The target is an HTH OST-type domain-containing protein, or possibly a single domain of it. Its binding site is a surface of strands and neighboring loops, with a helix contributing as well.

Target sequence: MQLSEGTGHSESPESATEYLRSAVEASSDDNGWASLSNVGGLIVKRYPDFDARTYGYAKLSKLIRSLDAFELCSSHTQGKQAVLYVREKKHYD

The starting binder is a nanobody: QVQLQESGGGLVQPGGSLRLSCAASGTLVGKHSMGWYRQAPGKERELVASIPPNGLTLYAESVEGRFTISRDNVKNTLYLQMNSLKPEDTAMYYCRDEDTESWGQGTQVTVSS

Folding the sequences together gives this model.
Amino acid sequence: MQLSEGTGHSESPESATEYLRSAVEASSDDNGWASLSNVGGLIVKRYPDFDARTYGYAKLSKLIRSLDAFELCSSHTQGKQAVLYVREKKHYD
Amino acid sequence: QVQLQESGGGLVQPGGSLRLSCAASGTLVGKHSMGWYRQAPGKERELVASIPPNGLTLYAESVEGRFTISRDNVKNTLYLQMNSLKPEDTAMYYCRDEDTESWGQGTQVTVSS
Repeated sequence: MQLSEGTGHSESPESATEYLRSAVEASSDDNGWASLSNVGGLIVKRYPDFDARTYGYAKLSKLIRSLDAFELCSSHTQGKQAVLYVREKKHYD
Repeated sequence: QVQLQESGGGLVQPGGSLRLSCAASGTLVGKHSMGWYRQAPGKERELVASIPPNGLTLYAESVEGRFTISRDNVKNTLYLQMNSLKPEDTAMYYCRDEDTESWGQGTQVTVSS
């Protein structure tokens, strides 16, 4: 872990990719979709020092959205607030 | 030999609506995860909406609240209802069977004043 004293960005967002990829794979359904809450919970369990703010983002969803390796989607059920899901982007070719 | 045939694209003004259809053969839209994707010129193909067999629909954030994916298992057809269309929705739209990784030919949607 490199940390820059007194700055708001001590790690590049790209360095979070492998942590996130591992958590997404472990949490995903048959089509690769994992709820963001499950990913976040697993990340905290596996990597207690992980924090999106280390990468310059206030929320995990914003960190993930900044990374080209992932895509976010939402689901609504029965008038409930949207639930975010994340998946590794696939190469279609 | 899965075959997917999209239709319903066209030219529409901003704020307008279109309904896309994807007629399927060699597969059952009710038993597979099905999806709509789109690709604008110079951009990567991206997921728009997905409907798995269990019915938990997913939407790209850019279309949430405006687009609705559905299917008719009797007609073996997948649908995408597109409302409140914006110029940013201009793209070739593709139907995909996620389980077999099969693609349709695509149907063009153009949103322009």

Residues are numbered sequentially along each chain, not by an antibody scheme. Every structure and every effect on binding described here is a computer prediction, not a measurement.

At the start, the binder's CDR2 loop lies along the target strand carrying Ser74, Ser75 and His76, and also touches target Trp33 and Tyr85. Binder Ser33, in CDR1, hydrogen-bonds to target Asn31. In the binder's framework, Glu61 forms a salt bridge with target Arg65, while Tyr37, Arg45 and Trp103 gather around target Tyr92. Each variant makes replacements in the binder and is compared with the running best, initially this design.

What does Glu98Asp do in CDR3, where the glutamate only grazes target Asn31?

Prediction: Affinity is about the same, and the starting design stays. Aspartate also just brushes Asn31, so shortening this peripheral side chain seems to matter little. Binder Tyr37 loses its hydrogen bond to target Tyr92 without a net penalty.

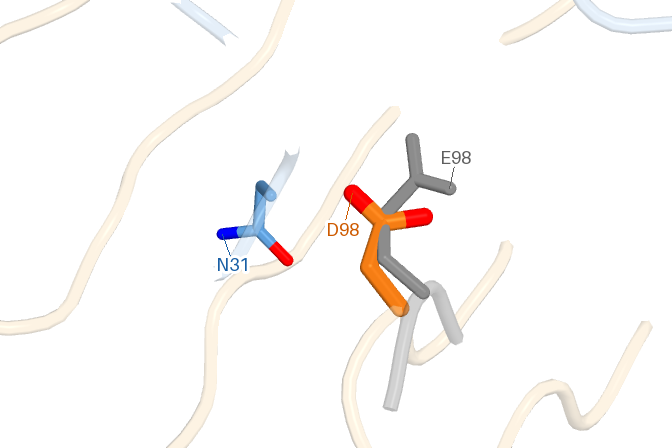
Glu98Asp beside target Asn31, with the old side chain in gray, the new one in orange and target residues in blue. Dashes in these pictures mark polar contacts in a single prediction; only those that persist from model to model count as bonds in the text.

Tyr59 in CDR2 makes a backbone-to-backbone hydrogen bond with target Ser74. How does Tyr59Trp fare?

Prediction: The replacement is computed to be unfavorable. Tryptophan keeps that bond, adds another to Ser74 and rests against target His76, but binder Tyr37 loses its hydrogen bond to target Tyr92 and binder Arg96 its packing there. The larger ring may shift the binder at the expense of distant contacts.

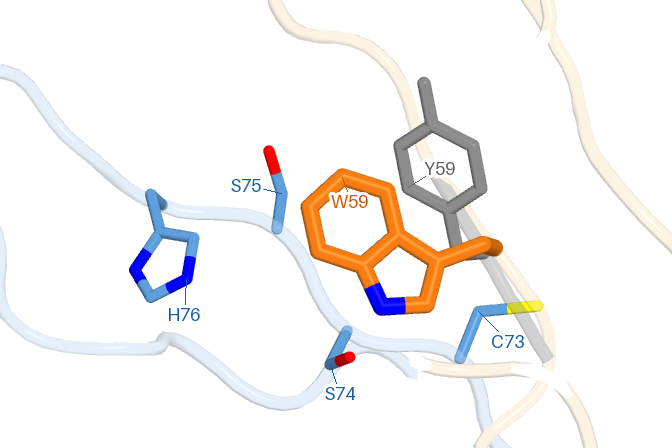
Tyr59Trp with target Cys73, Ser74, Ser75 and His76.

What follows from Pro52Glu, Leu58His and Tyr59Leu together in CDR2? Pro52 has no stable contact, Leu58 lies against target Trp33, Ser75 and Tyr85, and Tyr59 pairs with the Ser74 backbone.

Prediction: Affinity is higher, and this becomes the running best. His58 keeps leucine's partners, reaches target Cys73 and hydrogen-bonds to Ser75. Leu59 retains the backbone bond, and binder Thr57 gains one with target His76, while Glu52 sits near the like-charged target Asp29. Closer pairing with the strand is a plausible explanation, but the credit cannot be divided from this variant alone.

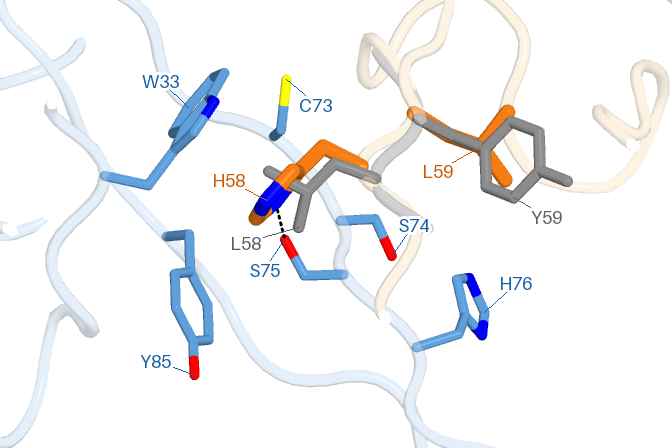
Leu58His and Tyr59Leu with target Trp33, Tyr85 and the stretch from Cys73 to His76.

Leu56 in CDR2 rests on target Tyr85, Thr57 pairs with the backbone of target His76, and Arg96 in CDR3 lies against target Tyr92. What happens with Leu56Gly, Thr57Phe and Arg96His?

Prediction: The combination is computed to be strongly unfavorable. Phe57 keeps the backbone bond and leans on His76, but Gly56 gives up Tyr85 and His96 has no lasting contact. Binder Ser33 loses its bond to target Asn31, and binder Tyr37 leaves Tyr92. Losses across the interface probably outweigh a new salt bridge from binder Glu46 to target Lys89.

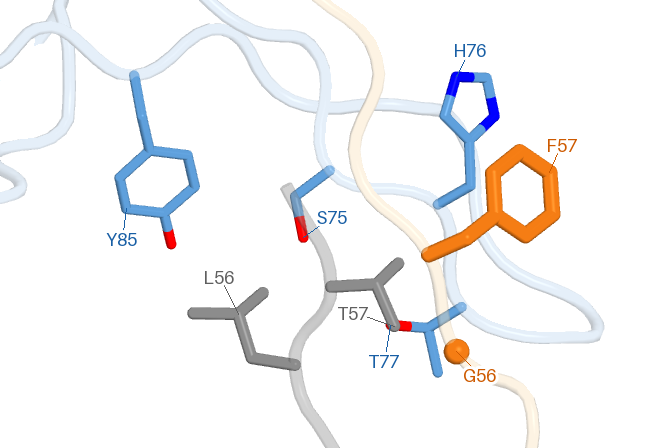
Thr57Phe and Leu56Gly with target Ser75, His76, Thr77 and Tyr85.

What is the effect of Leu56Trp alone, at the leucine that touches target Tyr85?

Prediction: Affinity is lower. Tryptophan settles against target Thr77 instead, and binder His58 also loses touch with Tyr85. The bulky ring probably cannot fit where leucine does.

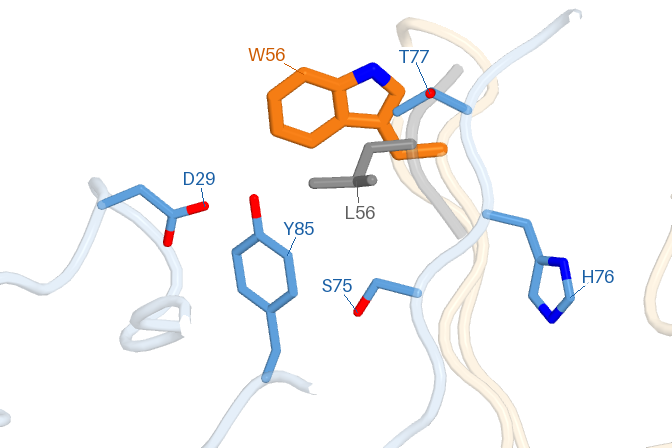
Leu56Trp with target Asp29, Ser75, His76, Thr77 and Tyr85.

Leu59 holds the backbone bond to target Ser74. How does Leu59Phe compare?

Prediction: Affinity is essentially unchanged, and leucine stays. Phenylalanine preserves the bond and adds packing on target His76, while binder Glu64 loses a hydrogen bond to Ser74. A main-chain interaction can survive different side chains, which may explain the tolerance, although the earlier tryptophan suggests a size limit.

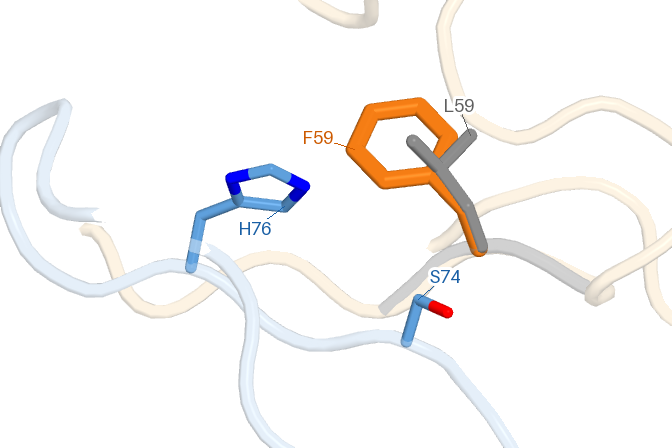
Leu59Phe with target Ser74 and His76.

What about Leu56Phe, which puts a benzene ring in place of the leucine resting on target Tyr85?

Prediction: Affinity is much lower. Phenylalanine touches target Ser75, His76 and Thr77 as well as Tyr85, and binder Glu64 loses its bond to target Ser74. These contacts do not explain so large a drop. Together with the tryptophan result, it suggests that rigid aromatic rings suit this position poorly, however much surface they touch.

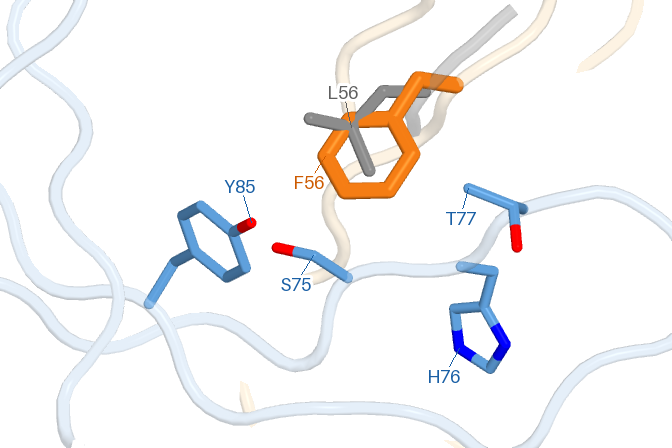
Leu56Phe with target Ser75, His76, Thr77 and Tyr85.

Arg96 packs against target Tyr92. What does Arg96Phe change?

Prediction: The replacement is computed to be roughly neutral and is not kept. Phenylalanine finds no consistent partner, and binder Glu52 takes over from Ser33 in hydrogen-bonding to target Asn31. Arginine's contact with Tyr92 appears dispensable, at least when neighboring contacts can rearrange.

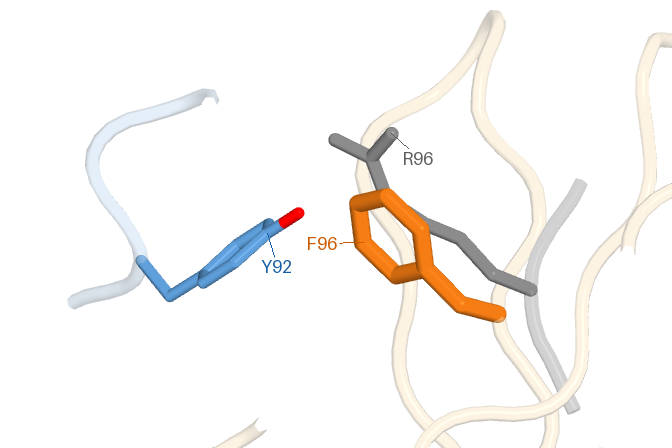
Arg96Phe with target Tyr92.

His58 touches target Trp33, Cys73, Ser75 and Tyr85, and hydrogen-bonds to Ser75. How does His58Ile fare?

Prediction: It is computed to be highly unfavorable, and the binder can no longer be placed reliably, so its new contacts are unknown. Isoleucine branches close to the backbone and has no side-chain hydrogen-bonding group, making it a likely mismatch for a spot occupied by a flat, polar ring.

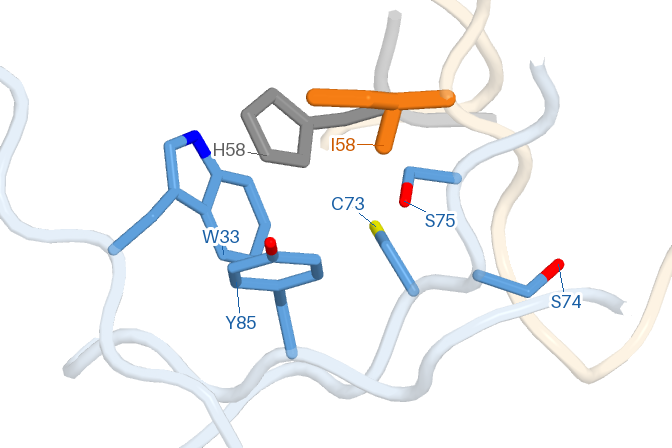
His58Ile with target Trp33, Cys73, Ser74, Ser75 and Tyr85.

Glu52 lies near target Asp29, Leu59 pairs with target Ser74, and Glu98 skims target Asn31. What comes of combining Glu52Arg, Leu59Phe and Glu98Val?

Prediction: Affinity is far lower, with no trustworthy bound arrangement. Arginine might seem a natural partner for Asp29, but no such pairing can be established. Because Leu59Phe alone is neutral, suspicion falls on the other replacements or on the combination.

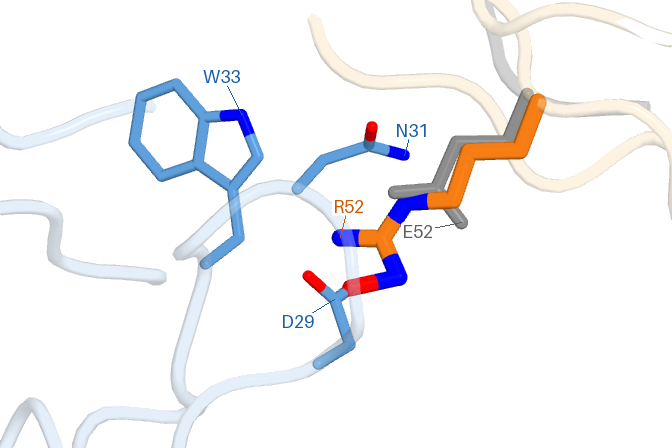
Glu52Arg with target Asp29, Asn31 and Trp33.

Thr57 bonds to target His76 through its backbone. What does Thr57Gln do?

Prediction: The replacement is computed to be favorable and joins the running best. Glutamine keeps the backbone bond and lays its side chain against His76, which binder Leu56 now touches too. The longer, flexible side chain probably covers surface that threonine cannot reach.

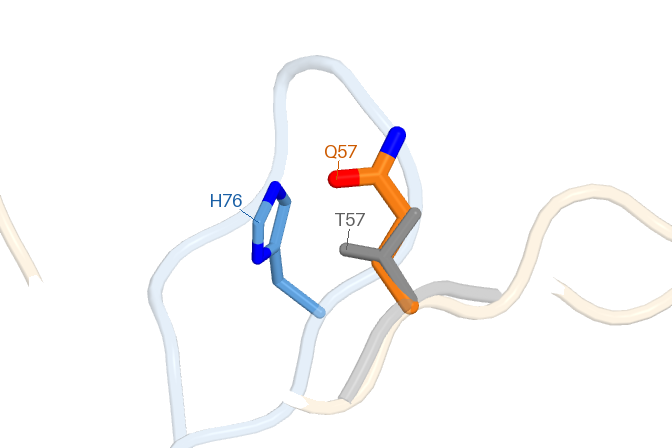
Thr57Gln with target His76.

What if His58Leu restores the original residue, replacing the histidine that bonds to target Ser75 and touches Trp33, Cys73 and Tyr85?

Prediction: Affinity is much lower. Leucine still meets Trp33, Ser75 and Tyr85, but the hydrogen bond and the Cys73 contact disappear. Farther away, binder Tyr37 and Glu44 lose their bonds to target Tyr92 and His91. This isolates the value of His58 in the running best and suggests that hydrophobic packing alone is not enough here.

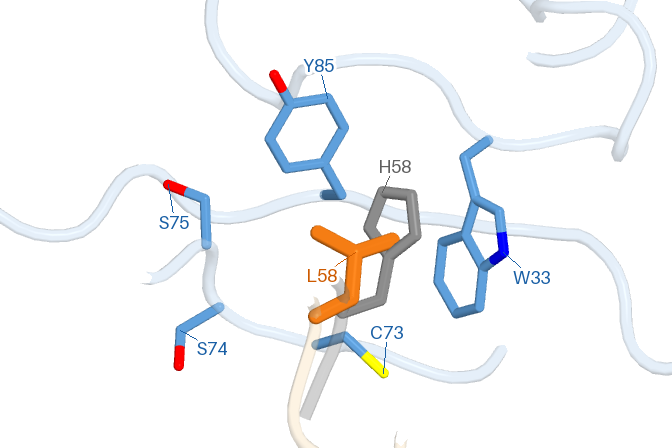
His58Leu with target Trp33, Cys73, Ser74, Ser75 and Tyr85.

Ser33 bonds to target Asn31, Leu56 lies on target His76 and Tyr85, and His58 bonds to target Ser75 amid its packing partners. How do Ser33Pro, Leu56Lys and His58Leu fare together?

Prediction: The set is computed to be unfavorable. Pro33 makes no stable contact, Lys56 only skims the target, and Leu58 retains just Trp33 and Ser75. Binder Lys43 and Glu46 gain salt bridges to target Asp68 and Lys89. These may explain why the drop is smaller than with His58Leu alone.

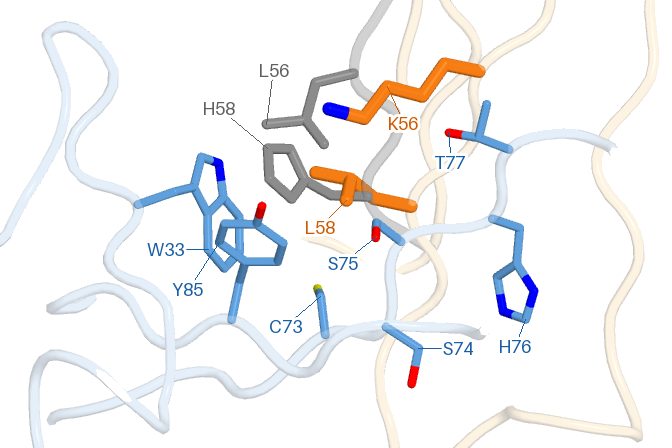
His58Leu and Leu56Lys with target Trp33, Tyr85 and the stretch from Cys73 to Thr77.

Asn54 in CDR2 has no persistent contact with the target. What is the effect of Asn54Gly?

Prediction: Affinity barely moves, and asparagine stays. Glycine makes no contact either, consistent with a position outside the interface.

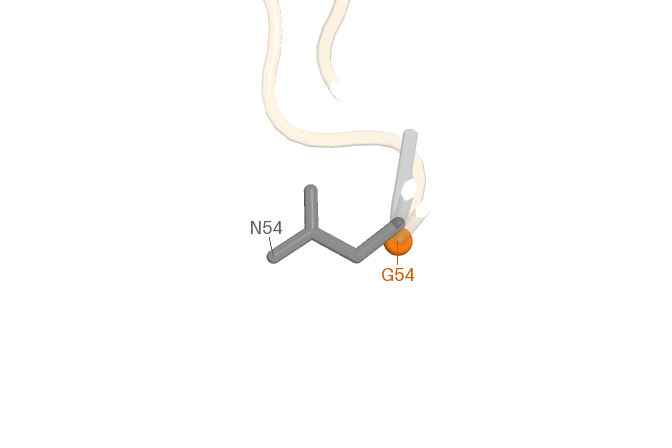
Asn54Gly, with no target residue near enough to be drawn.

Its neighbor Pro53 also lacks a stable target contact. What is the effect of Pro53Arg?

Prediction: Affinity is higher, making this the running best. Arginine has no steady partner either, so contacts do not explain the gain. A change in loop flexibility or overall charge is possible, but remains a guess.

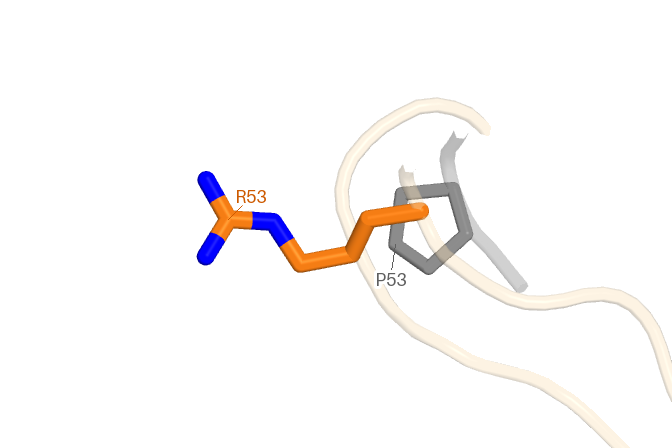
Pro53Arg, with no target residue near enough to be drawn.

How does Ser33Lys fare at the CDR1 serine that hydrogen-bonds to target Asn31?

Prediction: It is computed to be strongly unfavorable, and no dependable model of the complex emerges. A long, positively charged side chain may be hard to accommodate where serine fits, particularly with target Arg87 nearby.

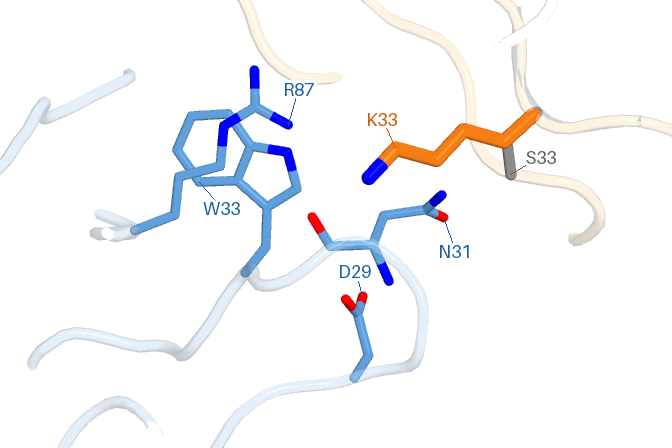
Ser33Lys overlaid on the earlier design's pose, with target Asp29, Asn31, Trp33 and Arg87.

In CDR2, Ser50 brushes target Trp33, Leu56 rests on target His76, Thr77 and Tyr85, and His58 bonds to Ser75 while touching Trp33, Cys73 and Tyr85. What do Ser50Asn, Leu56Val and His58Asn do together?

Prediction: Affinity is far lower. Asn50 has no lasting contact, and Val56 keeps only Thr77. Asn58 still hydrogen-bonds to Ser75 but reaches none of histidine's other partners. Losing this packing around Trp33 and Tyr85 is a likely cause, although no single replacement can be blamed.

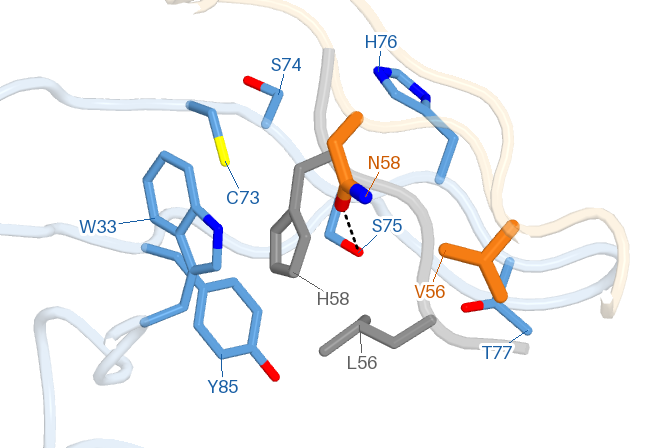
His58Asn and Leu56Val with target Trp33, Tyr85 and the stretch from Cys73 to Thr77.

Ser33 bonds to target Asn31, Leu59 pairs with target Ser74, and Asp99 in CDR3 lightly touches Asn31. What results from Ser33His, Leu59Phe and Asp99Glu?

Prediction: The combination is computed to be unfavorable. His33 both bonds to and packs against Asn31, while Glu99 makes no stable contact. Phe59 keeps the backbone bond and moves against target His76, where binder Gln57 loses its packing. The two may compete for that surface, though extra bulk at position 33 could also contribute.

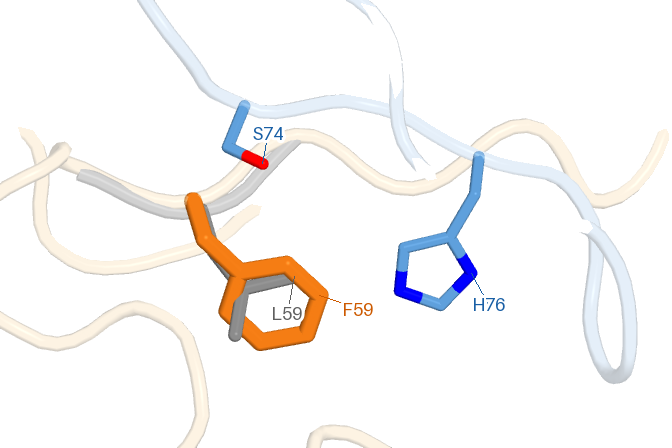
Leu59Phe with target Ser74 and His76.

The best design overall carries Pro52Glu, Pro53Arg, Thr57Gln, Leu58His and Tyr59Leu, all in CDR2. Its predicted affinity is far higher than that of the starting design, and its interface is modelled with confidence.

Final sequence: QVQLQESGGGLVQPGGSLRLSCAASGTLVGKHSMGWYRQAPGKERELVASIERNGLQHLAESVEGRFTISRDNVKNTLYLQMNSLKPEDTAMYYCRDEDTESWGQGTQVTVSS

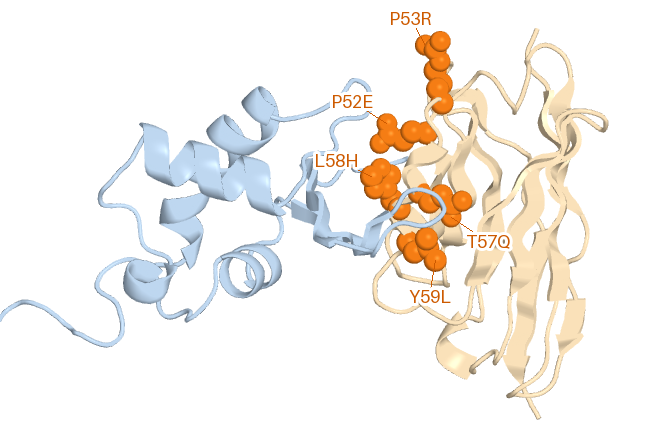
The whole final complex, with the target in pale blue, the binder in pale orange and side chains that differ from the start as orange spheres.

The predictions favor a binder whose CDR2 pairs with the target strand, through backbone bonds from position 57 to His76 and from position 59 to Ser74. Position 58 is best served by histidine, which combines a hydrogen bond to target Ser75 with packing against Trp33, Cys73 and Tyr85. Position 56 favors leucine against target Tyr85, and position 57 favors glutamine lying along His76. Leucine suffices at 59. Small, polar serine is preferred at binder position 33, facing target Asn31. Arginine at 53 helps for unclear reasons, and glutamate at 52 is accepted despite the nearby target Asp29.

Around this core, the favored design keeps framework Leu47 on target Trp33, Tyr37 and Trp103 on target Tyr92, and Glu61 paired with target Arg65, though none of these binder residues is varied. Positions 54, 96 and 98 tolerate the single replacements tried. The predictions argue against aromatic rings at 56, purely aliphatic side chains at 58, tryptophan at 59 and lysine at 33, and against assuming that a side chain is better simply because it touches more of the target.